# A nanobody at the strand edge of acylphosphatase

The surface that this nanobody covered on its target, acylphosphatase, had two parts: the exposed edge of a β-strand and the helix beside it. The strand offered backbone hydrogen bonds, and between strand and helix lay a patch of isoleucines ringed by charged residues. Every structure and outcome here came from a model's prediction, and none from an experiment.

The target: MKCTHLIVSGRVQGVFFRDNTRRKAKELGLTGYAKNLENGNVEVVAEGNEEKIKELIEFMRESPGVAKVKGIEIKHKEPENFKNFEIL

The starting nanobody: DVQLVESGGGLVQAGGSLRLSCAASGFTFSNSNMYWGRQAPGKGREWVSGINSDGSFTAYASSVKGRFTISRDNAKNTLYLQMNNLKPEDTALYYCAKNRGDSGIKIGIDFLHYWGQGTQVTVSS

In silico complex, binder last:
């Protein structure tokens, strides 16, 4: 089990990015959250299978829907045992 | 001073393979995430691939996923890009690159601050 902290930048707020990310994360069996930050970025924490976390990162990088992802910062973190994937 | 020197480019037919190398100096290579970028004729620079400092995490642009493999040898301060099943669209000047900092791996061209001179890859049909 891995937990990954992601900061996603670009045109990622007000464009259903968190909703699309949650839907994909649930499809992949991942838990965690997606949260709008005050600086316009989106914080994503994804917990689960390492290969599925990589798939979620690729999904976000492809700019789901009308979002325009300019970049993703990726850090490992200790698992928190999330029970579902929330929008915050 | 950060120095990145790419090599291994050349002319290759479509379907062929090349392995690029990047010799790094002027910083602690084993603490740095490293990246490949490229610039096709008439286009802007494109993020291609990245690898974290110990090699445990890799990421690829969708256009090269499954065909390119990034790797590193921290004992030799060298970054590699194995390019298989090359296509004419892969024709570009290929750059070794790094971010100014050493935090988490970064996906996106705007995160890349230091660049080598590049090595030309030309893929003929």
């Amino acid at each position: 089990m891995k937990c990954t902290h992601l900061i996603v930048s670009g045109r990622v707020q007000g464009v259903f990015f968190r909703d699309n990310t949650r839907r994909k994360a649930k499809e992949l069996g991942l838990t965690g959250y997606a949260k709008n930050l005050e600086n316009g970025n989106v914080e994503v924490v994804a917990e689960g299978n390492e290969e599925k976390i990589k798939e979620l990162i690729e999904f976000m990088r492809e700019s789901p829907g009308v979002a325009k992802v300019k970049g993703i910062e990726i850090k490992h973190k200790e698992p928190e045992n999330f029970k579902n994937f929330e929008i915050l | 001073d950060v120095q990145l020197v790419e090599s291994g480019g050349g002319l290759v037919q479509a379907g062929g393979s090349l392995r690029l190398s990047c010799a790094a100096s002027g910083f602690t290579f084993s603490n740095s995430n490293m990246y490949w970028g490229r610039q096709a004729p008439g286009k802007g620079r494109e993020w291609v691939s990245g690898i974290n400092s110990d090699g445990s995490f890799t990421a690829y642009a969708s256009s090269v996923k499954g065909r390119f493999t990034i790797s590193r040898d921290n004992a030799k301060n060298t970054l590699y890009l194995q390019m298989n099943n090359l296509k004419p669209e892969d024709t570009a000047l290929y750059y070794c690159a790094k971010n100014r900092g050493d935090s988490g791996i970064k996906i996106g061209i705007d995160f890349l601050h230091y660049w080598g001179q590049g090595t030309q890859v030309t893929v003929s049909s």

Residues were numbered sequentially along each chain, without an antibody scheme. At the start, the binder's CDR3 ran along the strand, with Ile105 and Ile107 bonding to its backbone and Phe111 resting against it. In CDR2, Phe57 spanned strand and helix, while framework Lys65 formed a salt bridge with target Glu58. Each variant was made by mutating the running best, initially this nanobody.

## Serine 56 to arginine and glycine 108 to serine

Ser56 in CDR2 had no stable contact with the target, and Gly108 in CDR3 only grazed target Lys70. With the running best as reference, predicted affinity decreased. No reliable binding pose emerged, so contacts could not tell us which mutation was responsible.

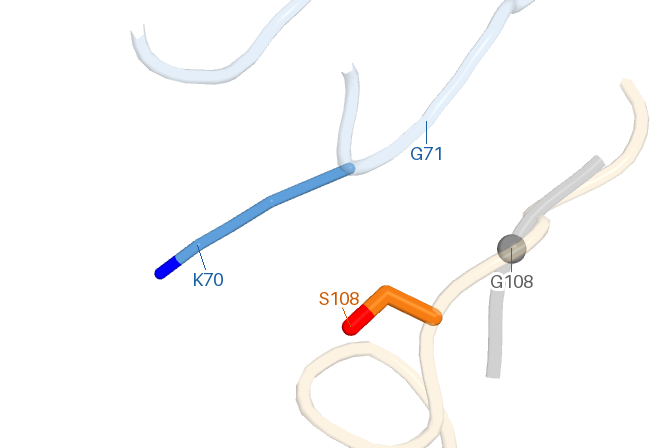
Glycine 108 to serine, with the old residue in gray, the new side chain in orange, and target Lys70 and Gly71 in blue. Here and below, any dashes link polar atoms that lie close in one sampled model; the text counts only contacts that most of the models share.

## Glycine 101 to aspartate and lysine 106 to leucine

In CDR3, Gly101 had no lasting partner, and Lys106 brushed target Ile72 and Glu73. All told, this variant was predicted to bind more weakly. Its placement was uncertain, and the two effects could not be separated.

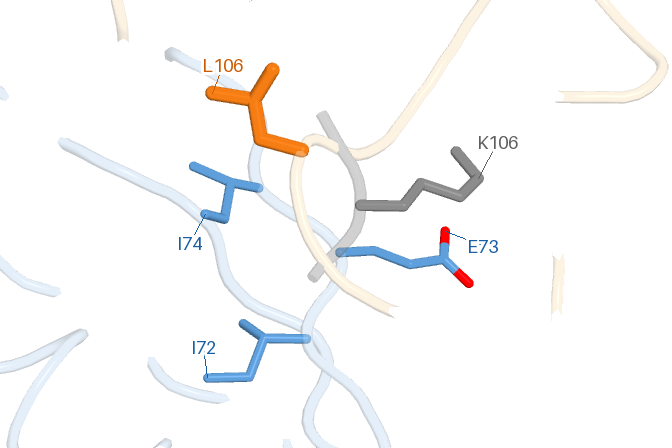
Lysine 106 to leucine near target Ile72, Glu73 and Ile74, with the variant overlaid on the earlier pose.

## Asparagine 52 to methionine and isoleucine 107 to leucine

Asn52 in CDR2 just reached target His76. Ile107 lay against target Arg61 and Ile74 and shared a backbone hydrogen bond with Ile72. The double substitution greatly enhanced predicted affinity, and this variant became the running best.

Met52 now covered target Ile74 and His76, while Leu107 kept the old contacts and added packing against target Ile72. Hydrogen bonds also appeared from binder Ser56 to target His76 and from the binder's Gly104 backbone to target Glu73. Both nonpolar side chains plausibly fitted the isoleucine patch better, though neither could be credited alone.

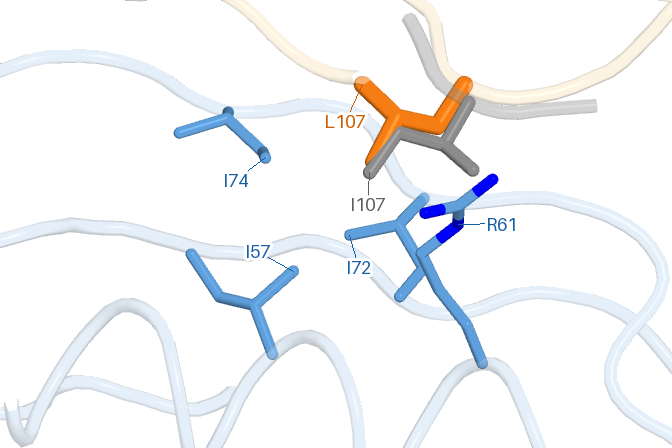
Isoleucine 107 to leucine among target Ile57, Arg61, Ile72 and Ile74.

## Glycine 108 to glutamine

Gly108 still made only glancing contact with target Lys70. Against the running best, glutamine lost heavily on predicted binding. No trustworthy pose was found. Glycine permits backbone angles and close approaches that other residues resist, and the loop may have needed that freedom.

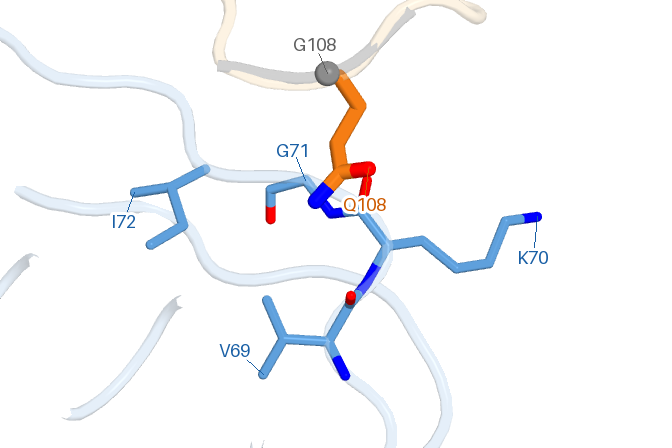
Glycine 108 to glutamine, overlaid on the earlier pose, beside target Val69, Lys70, Gly71 and Ile72.

## Phenylalanine 57 to tryptophan

The ring of Phe57 rested on target Lys54, Ile57 and Ile74. The modelled complex bearing tryptophan was likely looser than with the running best. Trp57 touched the same residues, so the contacts left the loss unexplained; perhaps the larger ring fitted less comfortably.

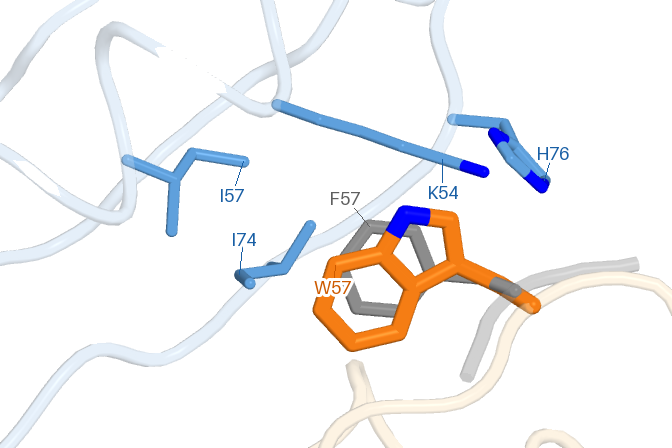
Phenylalanine 57 to tryptophan against target Lys54, Ile57, Ile74 and His76.

## Isoleucine 105 to leucine

Ile105 both leaned on target Ile74 and bonded to it, backbone to backbone. Following the mutation, computed affinity increased, and leucine was carried forward.

Leu105 kept the hydrogen bond but gave up the packing, while binder Phe57 gained contact with target His76. Moving the side chain's branch away from the backbone may have let neighboring residues settle better.

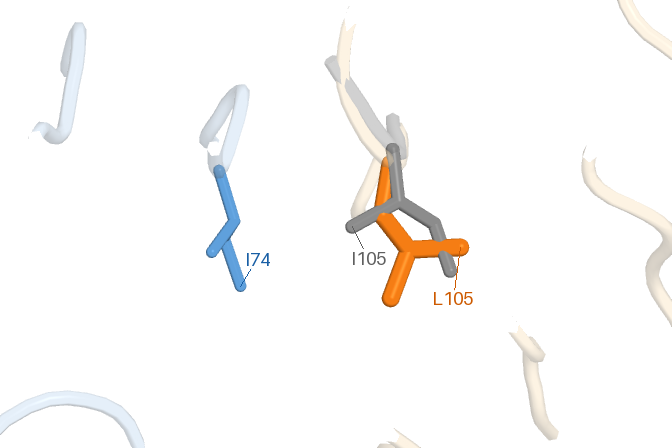
Isoleucine 105 to leucine beside target Ile74.

## Glycine 104 to arginine

Gly104 in CDR3 hydrogen-bonded to target Glu73 through its backbone. All told, the arginine variant was predicted to bind more strongly, and it became the running best.

Arg104 hydrogen-bonded to target His5 and lay along Glu73, Ile74 and Lys75. Around target Glu73, binder Phe111 gained packing and Ser103 lost a hydrogen bond. Like charges also came close: Arg104 to target Lys75, and binder Asp102 to target Glu73. Arginine's long reach and polar tip apparently outweighed those costs.

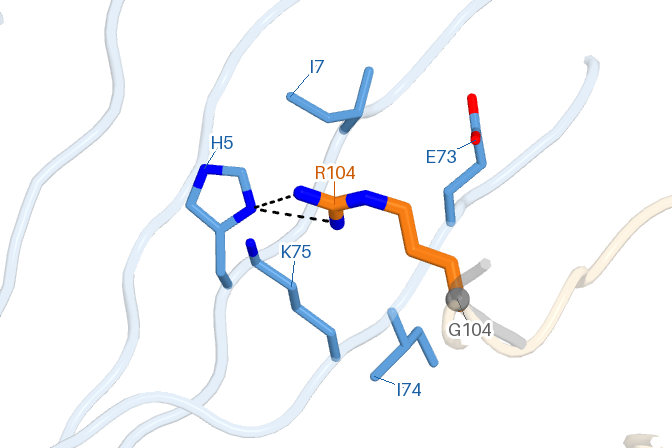
Glycine 104 to arginine with target His5, Ile7, Glu73, Ile74 and Lys75.

## Lysine 106 to glycine

By now, Lys106 lay against target Glu73 and formed a salt bridge with it. The glycine substitution reduced predicted affinity. Gly106 merely skimmed target Ile72; binder Phe111 gained contact with that residue, and Phe57 lost target His76. Removing the salt bridge and loosening the backbone could both have contributed.

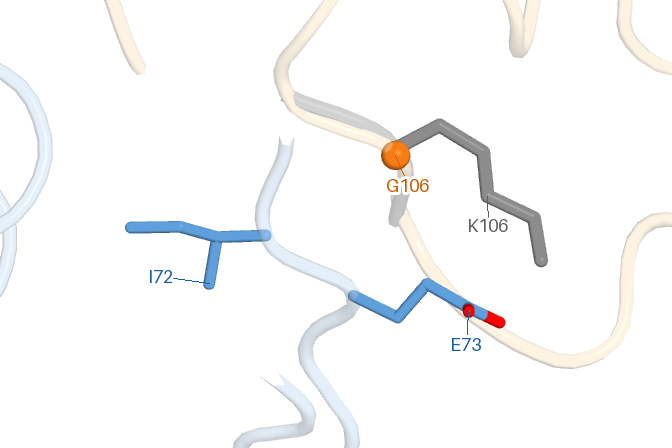
Lysine 106 to glycine beside target Ile72 and Glu73.

## Serine 103 to threonine and arginine 104 to glutamine

Ser103 in CDR3 lightly touched target Ile74, while Arg104 stretched across the strand to target His5. Against the running best, the pair lost on predicted binding. Thr103 found no steady partner, and Gln104 kept target Glu73 and Lys75 but lost His5 and Ile74. Glutamine's shorter reach was a plausible cause, although threonine may have shared the blame.

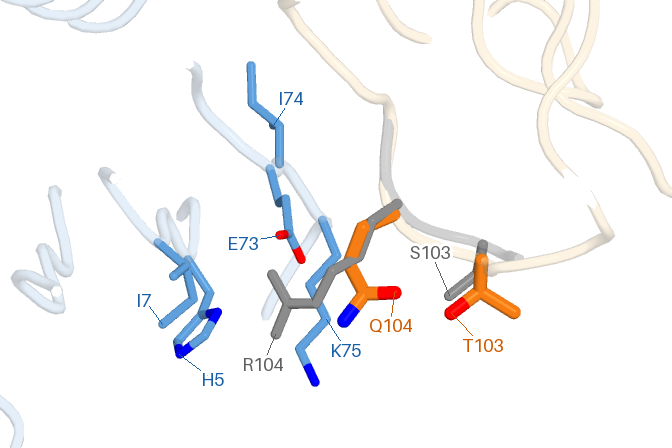
Serine 103 to threonine and arginine 104 to glutamine near target His5, Glu73, Ile74 and Lys75.

## Phenylalanine 111 to leucine

Phe111 lay over target Gly71 and Glu73. The complex bearing leucine was expected to be looser than with the running best. Leu111 retained only Gly71, although binder Met52 picked up target Lys75. A glycine leaves a strand's surface open, and a broad, flat ring probably covered it better.

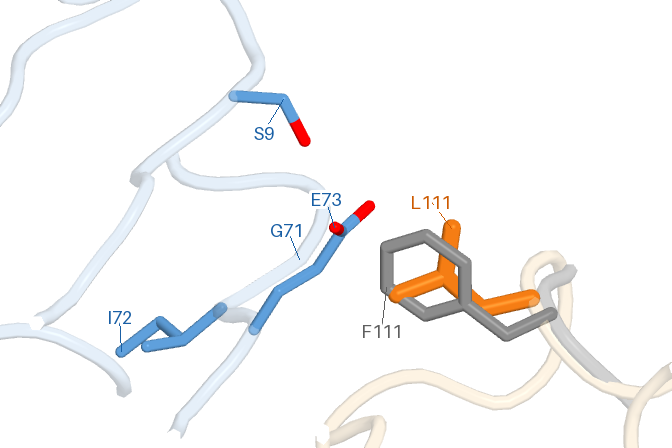
Phenylalanine 111 to leucine with target Ser9, Gly71, Ile72 and Glu73.

## Lysine 106 to arginine

Lys106 held target Glu73 through both packing and charge. With arginine in its place, predicted affinity decreased sharply.

Arg106 kept both interactions. Binder Arg104 lost its packing against target Ile74, and binder Asp102 no longer sat close to target Glu73, but these shifts hardly explained so large a loss. Preserving the charge was evidently insufficient.

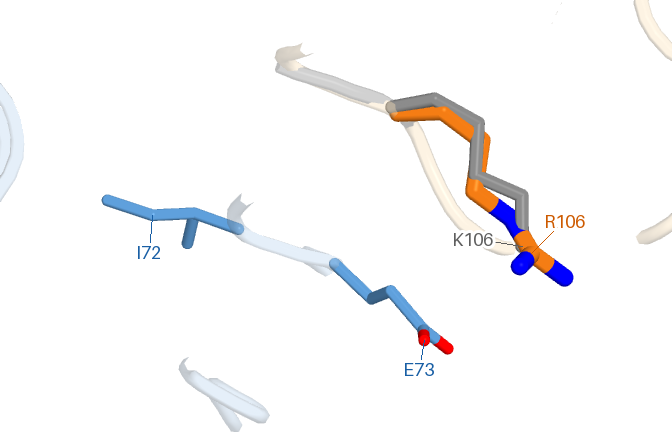
Lysine 106 to arginine beside target Ile72 and Glu73.

## Phenylalanine 111 to arginine

Here the ring covering target Gly71 and Glu73 gave way to a positive charge. All told, the variant was predicted to bind far more weakly.

Arg111 made no stable contact, even with the nearby glutamate. Binder Phe57 lost target His76 and Arg104 lost target Ile74, while Met52 gained target Lys75 and the binder's Tyr60 made a backbone hydrogen bond to target Arg61. As with leucine, losing the ring's coverage seemed the likely problem.

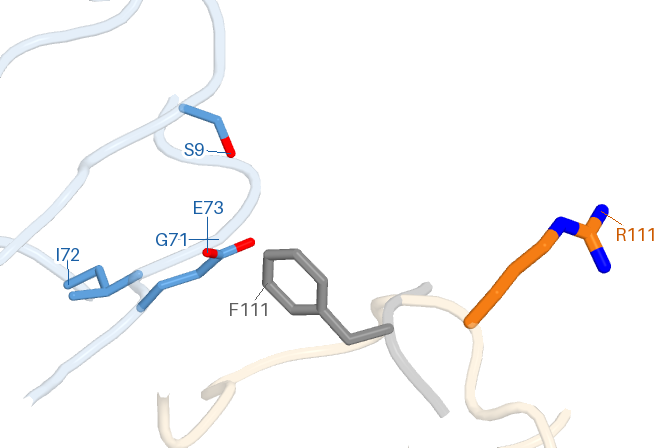
Phenylalanine 111 to arginine with target Ser9, Gly71, Ile72 and Glu73.

## Leucine 105 to glycine and leucine 107 to isoleucine

These leucines bonded to the target backbone at Ile74 and Ile72, respectively, and Leu107 also nestled against both residues and target Arg61. The double substitution greatly reduced predicted affinity. The binder could not be placed with confidence. A flexible glycine may have unsettled the strand pairing, and isoleucine may have fitted less well, but neither effect was isolated.

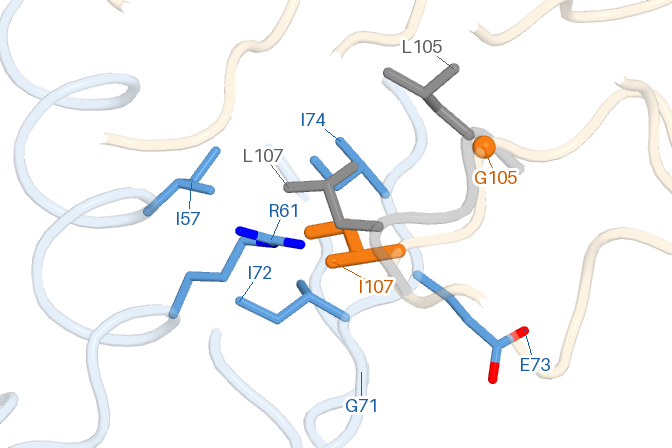
Leucine 105 to glycine and leucine 107 to isoleucine, overlaid on the earlier pose, near target Arg61, Ile72 and Ile74.

## Leucine 105 to tyrosine

Leu105 engaged target Ile74 through its backbone. Against the running best, tyrosine lost on computed binding by a wide margin. There was no reliable pose to inspect, so we could only suspect that a bulky ring with a hydroxyl was hard to accommodate.

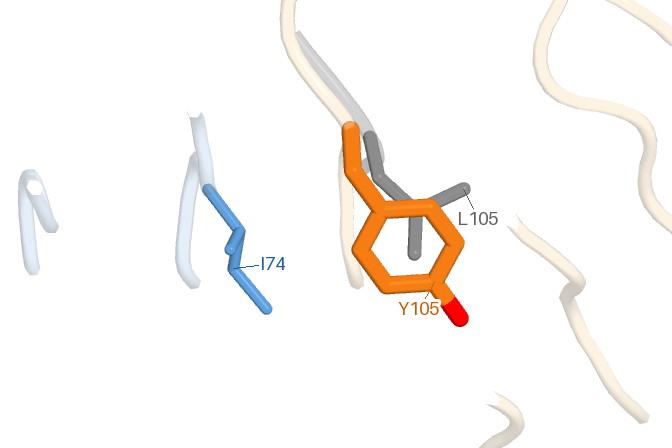
Leucine 105 to tyrosine beside target Ile74.

## Phenylalanine 57 to glutamate

In the running best, Phe57 contacted target Lys54, Ile57, Ile74 and His76. The modelled complex bearing glutamate was likely much looser. Glu57 touched and hydrogen-bonded to target His76, but abandoned the other residues and approached target Glu50. Lost nonpolar packing and repulsion between the acids probably both hurt.

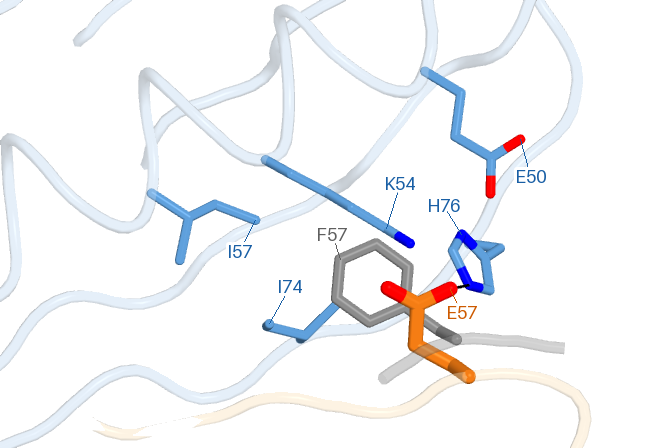
Phenylalanine 57 to glutamate among target Glu50, Lys54, Ile57, Ile74 and His76.

## Phenylalanine 57 to aspartate

A shorter acid next replaced the same ring, which bridged the target's helix and strand. Relative to the running best, predicted affinity decreased steeply.

Asp57 formed a salt bridge with target Lys54 and touched and hydrogen-bonded to His76, but also sat near Glu50. Binder Ser62 gained target Glu58, while binder Met52 and Ser56 lost their hold on the strand. A salt bridge apparently could not replace the ring's packing.

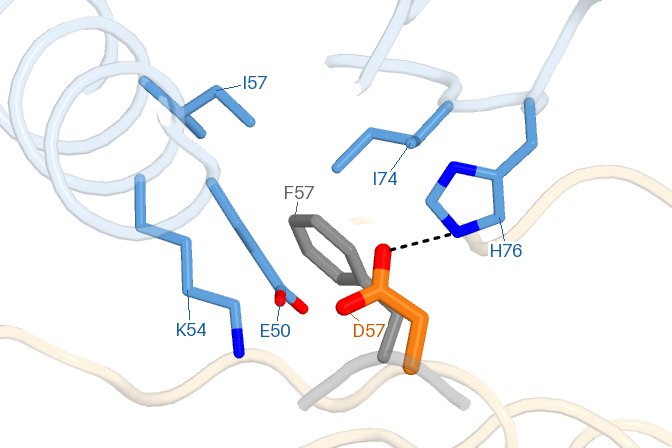
Phenylalanine 57 to aspartate among target Glu50, Lys54, Ile57, Ile74 and His76.

## Methionine 52 to glutamate and leucine 105 to phenylalanine

Met52 covered target Ile74 and His76, and Leu105 bonded to the backbone of that isoleucine. All told, this variant was expected to bind more weakly.

Glu52 traded the packing for a hydrogen bond to target His76, while Phe105 kept its backbone bond and added packing against target Ile74. Elsewhere, binder Ser56, Phe57 and Lys65 lost their links to target His76, Ile57 and Glu58, respectively. A charge beside the nonpolar patch, the larger ring, or both may have shifted the interface.

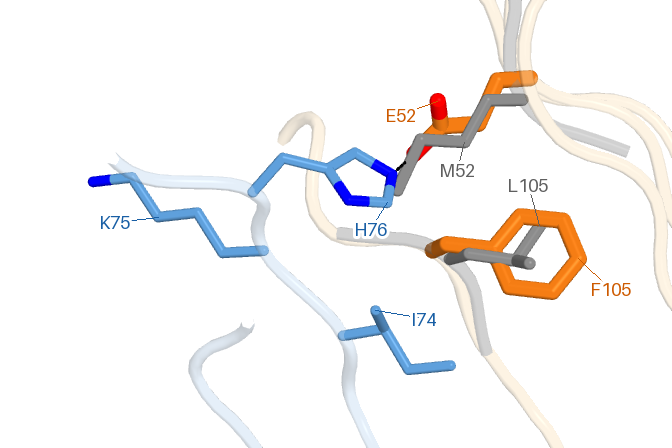
Methionine 52 to glutamate and leucine 105 to phenylalanine near target Ile74, Lys75 and His76.

## The best design overall

The best design carried asparagine 52 to methionine, glycine 104 to arginine, isoleucine 105 to leucine and isoleucine 107 to leucine. It was predicted to bind far better than the start, with a confidently modelled interface.

Its sequence: DVQLVESGGGLVQAGGSLRLSCAASGFTFSNSNMYWGRQAPGKGREWVSGIMSDGSFTAYASSVKGRFTISRDNAKNTLYLQMNNLKPEDTALYYCAKNRGDSRLKLGIDFLHYWGQGTQVTVSS

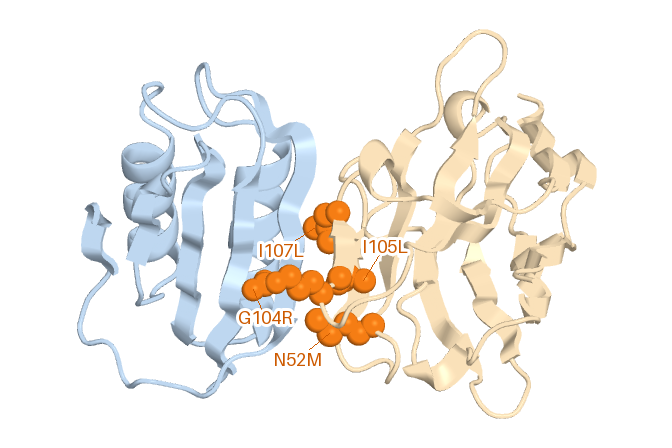
The whole final complex, with the target pale blue, the binder pale orange, and side chains that differ from the start as orange spheres.

## What this target wanted from a binder

The predictions favored a CDR3 paired with the target backbone at Ile72 and Ile74, using leucines at binder positions 105 and 107. Around them, they favored Arg104 reaching target His5, specifically lysine at 106 against target Glu73, and Phe111 over target Gly71. In CDR2 they preferred nonpolar coverage from Phe57 and Met52, although Met52 and Leu107 showed their benefit only as a pair.

They disfavored acids or tryptophan at binder position 57, tyrosine at 105, glycine or arginine at 106, glutamine in place of Gly108, and leucine or arginine at 111. Despite the many charges on this surface, the predictions favored side chains of well-matched shape, and placing an opposite charge nearby never made up for a lost phenylalanine ring.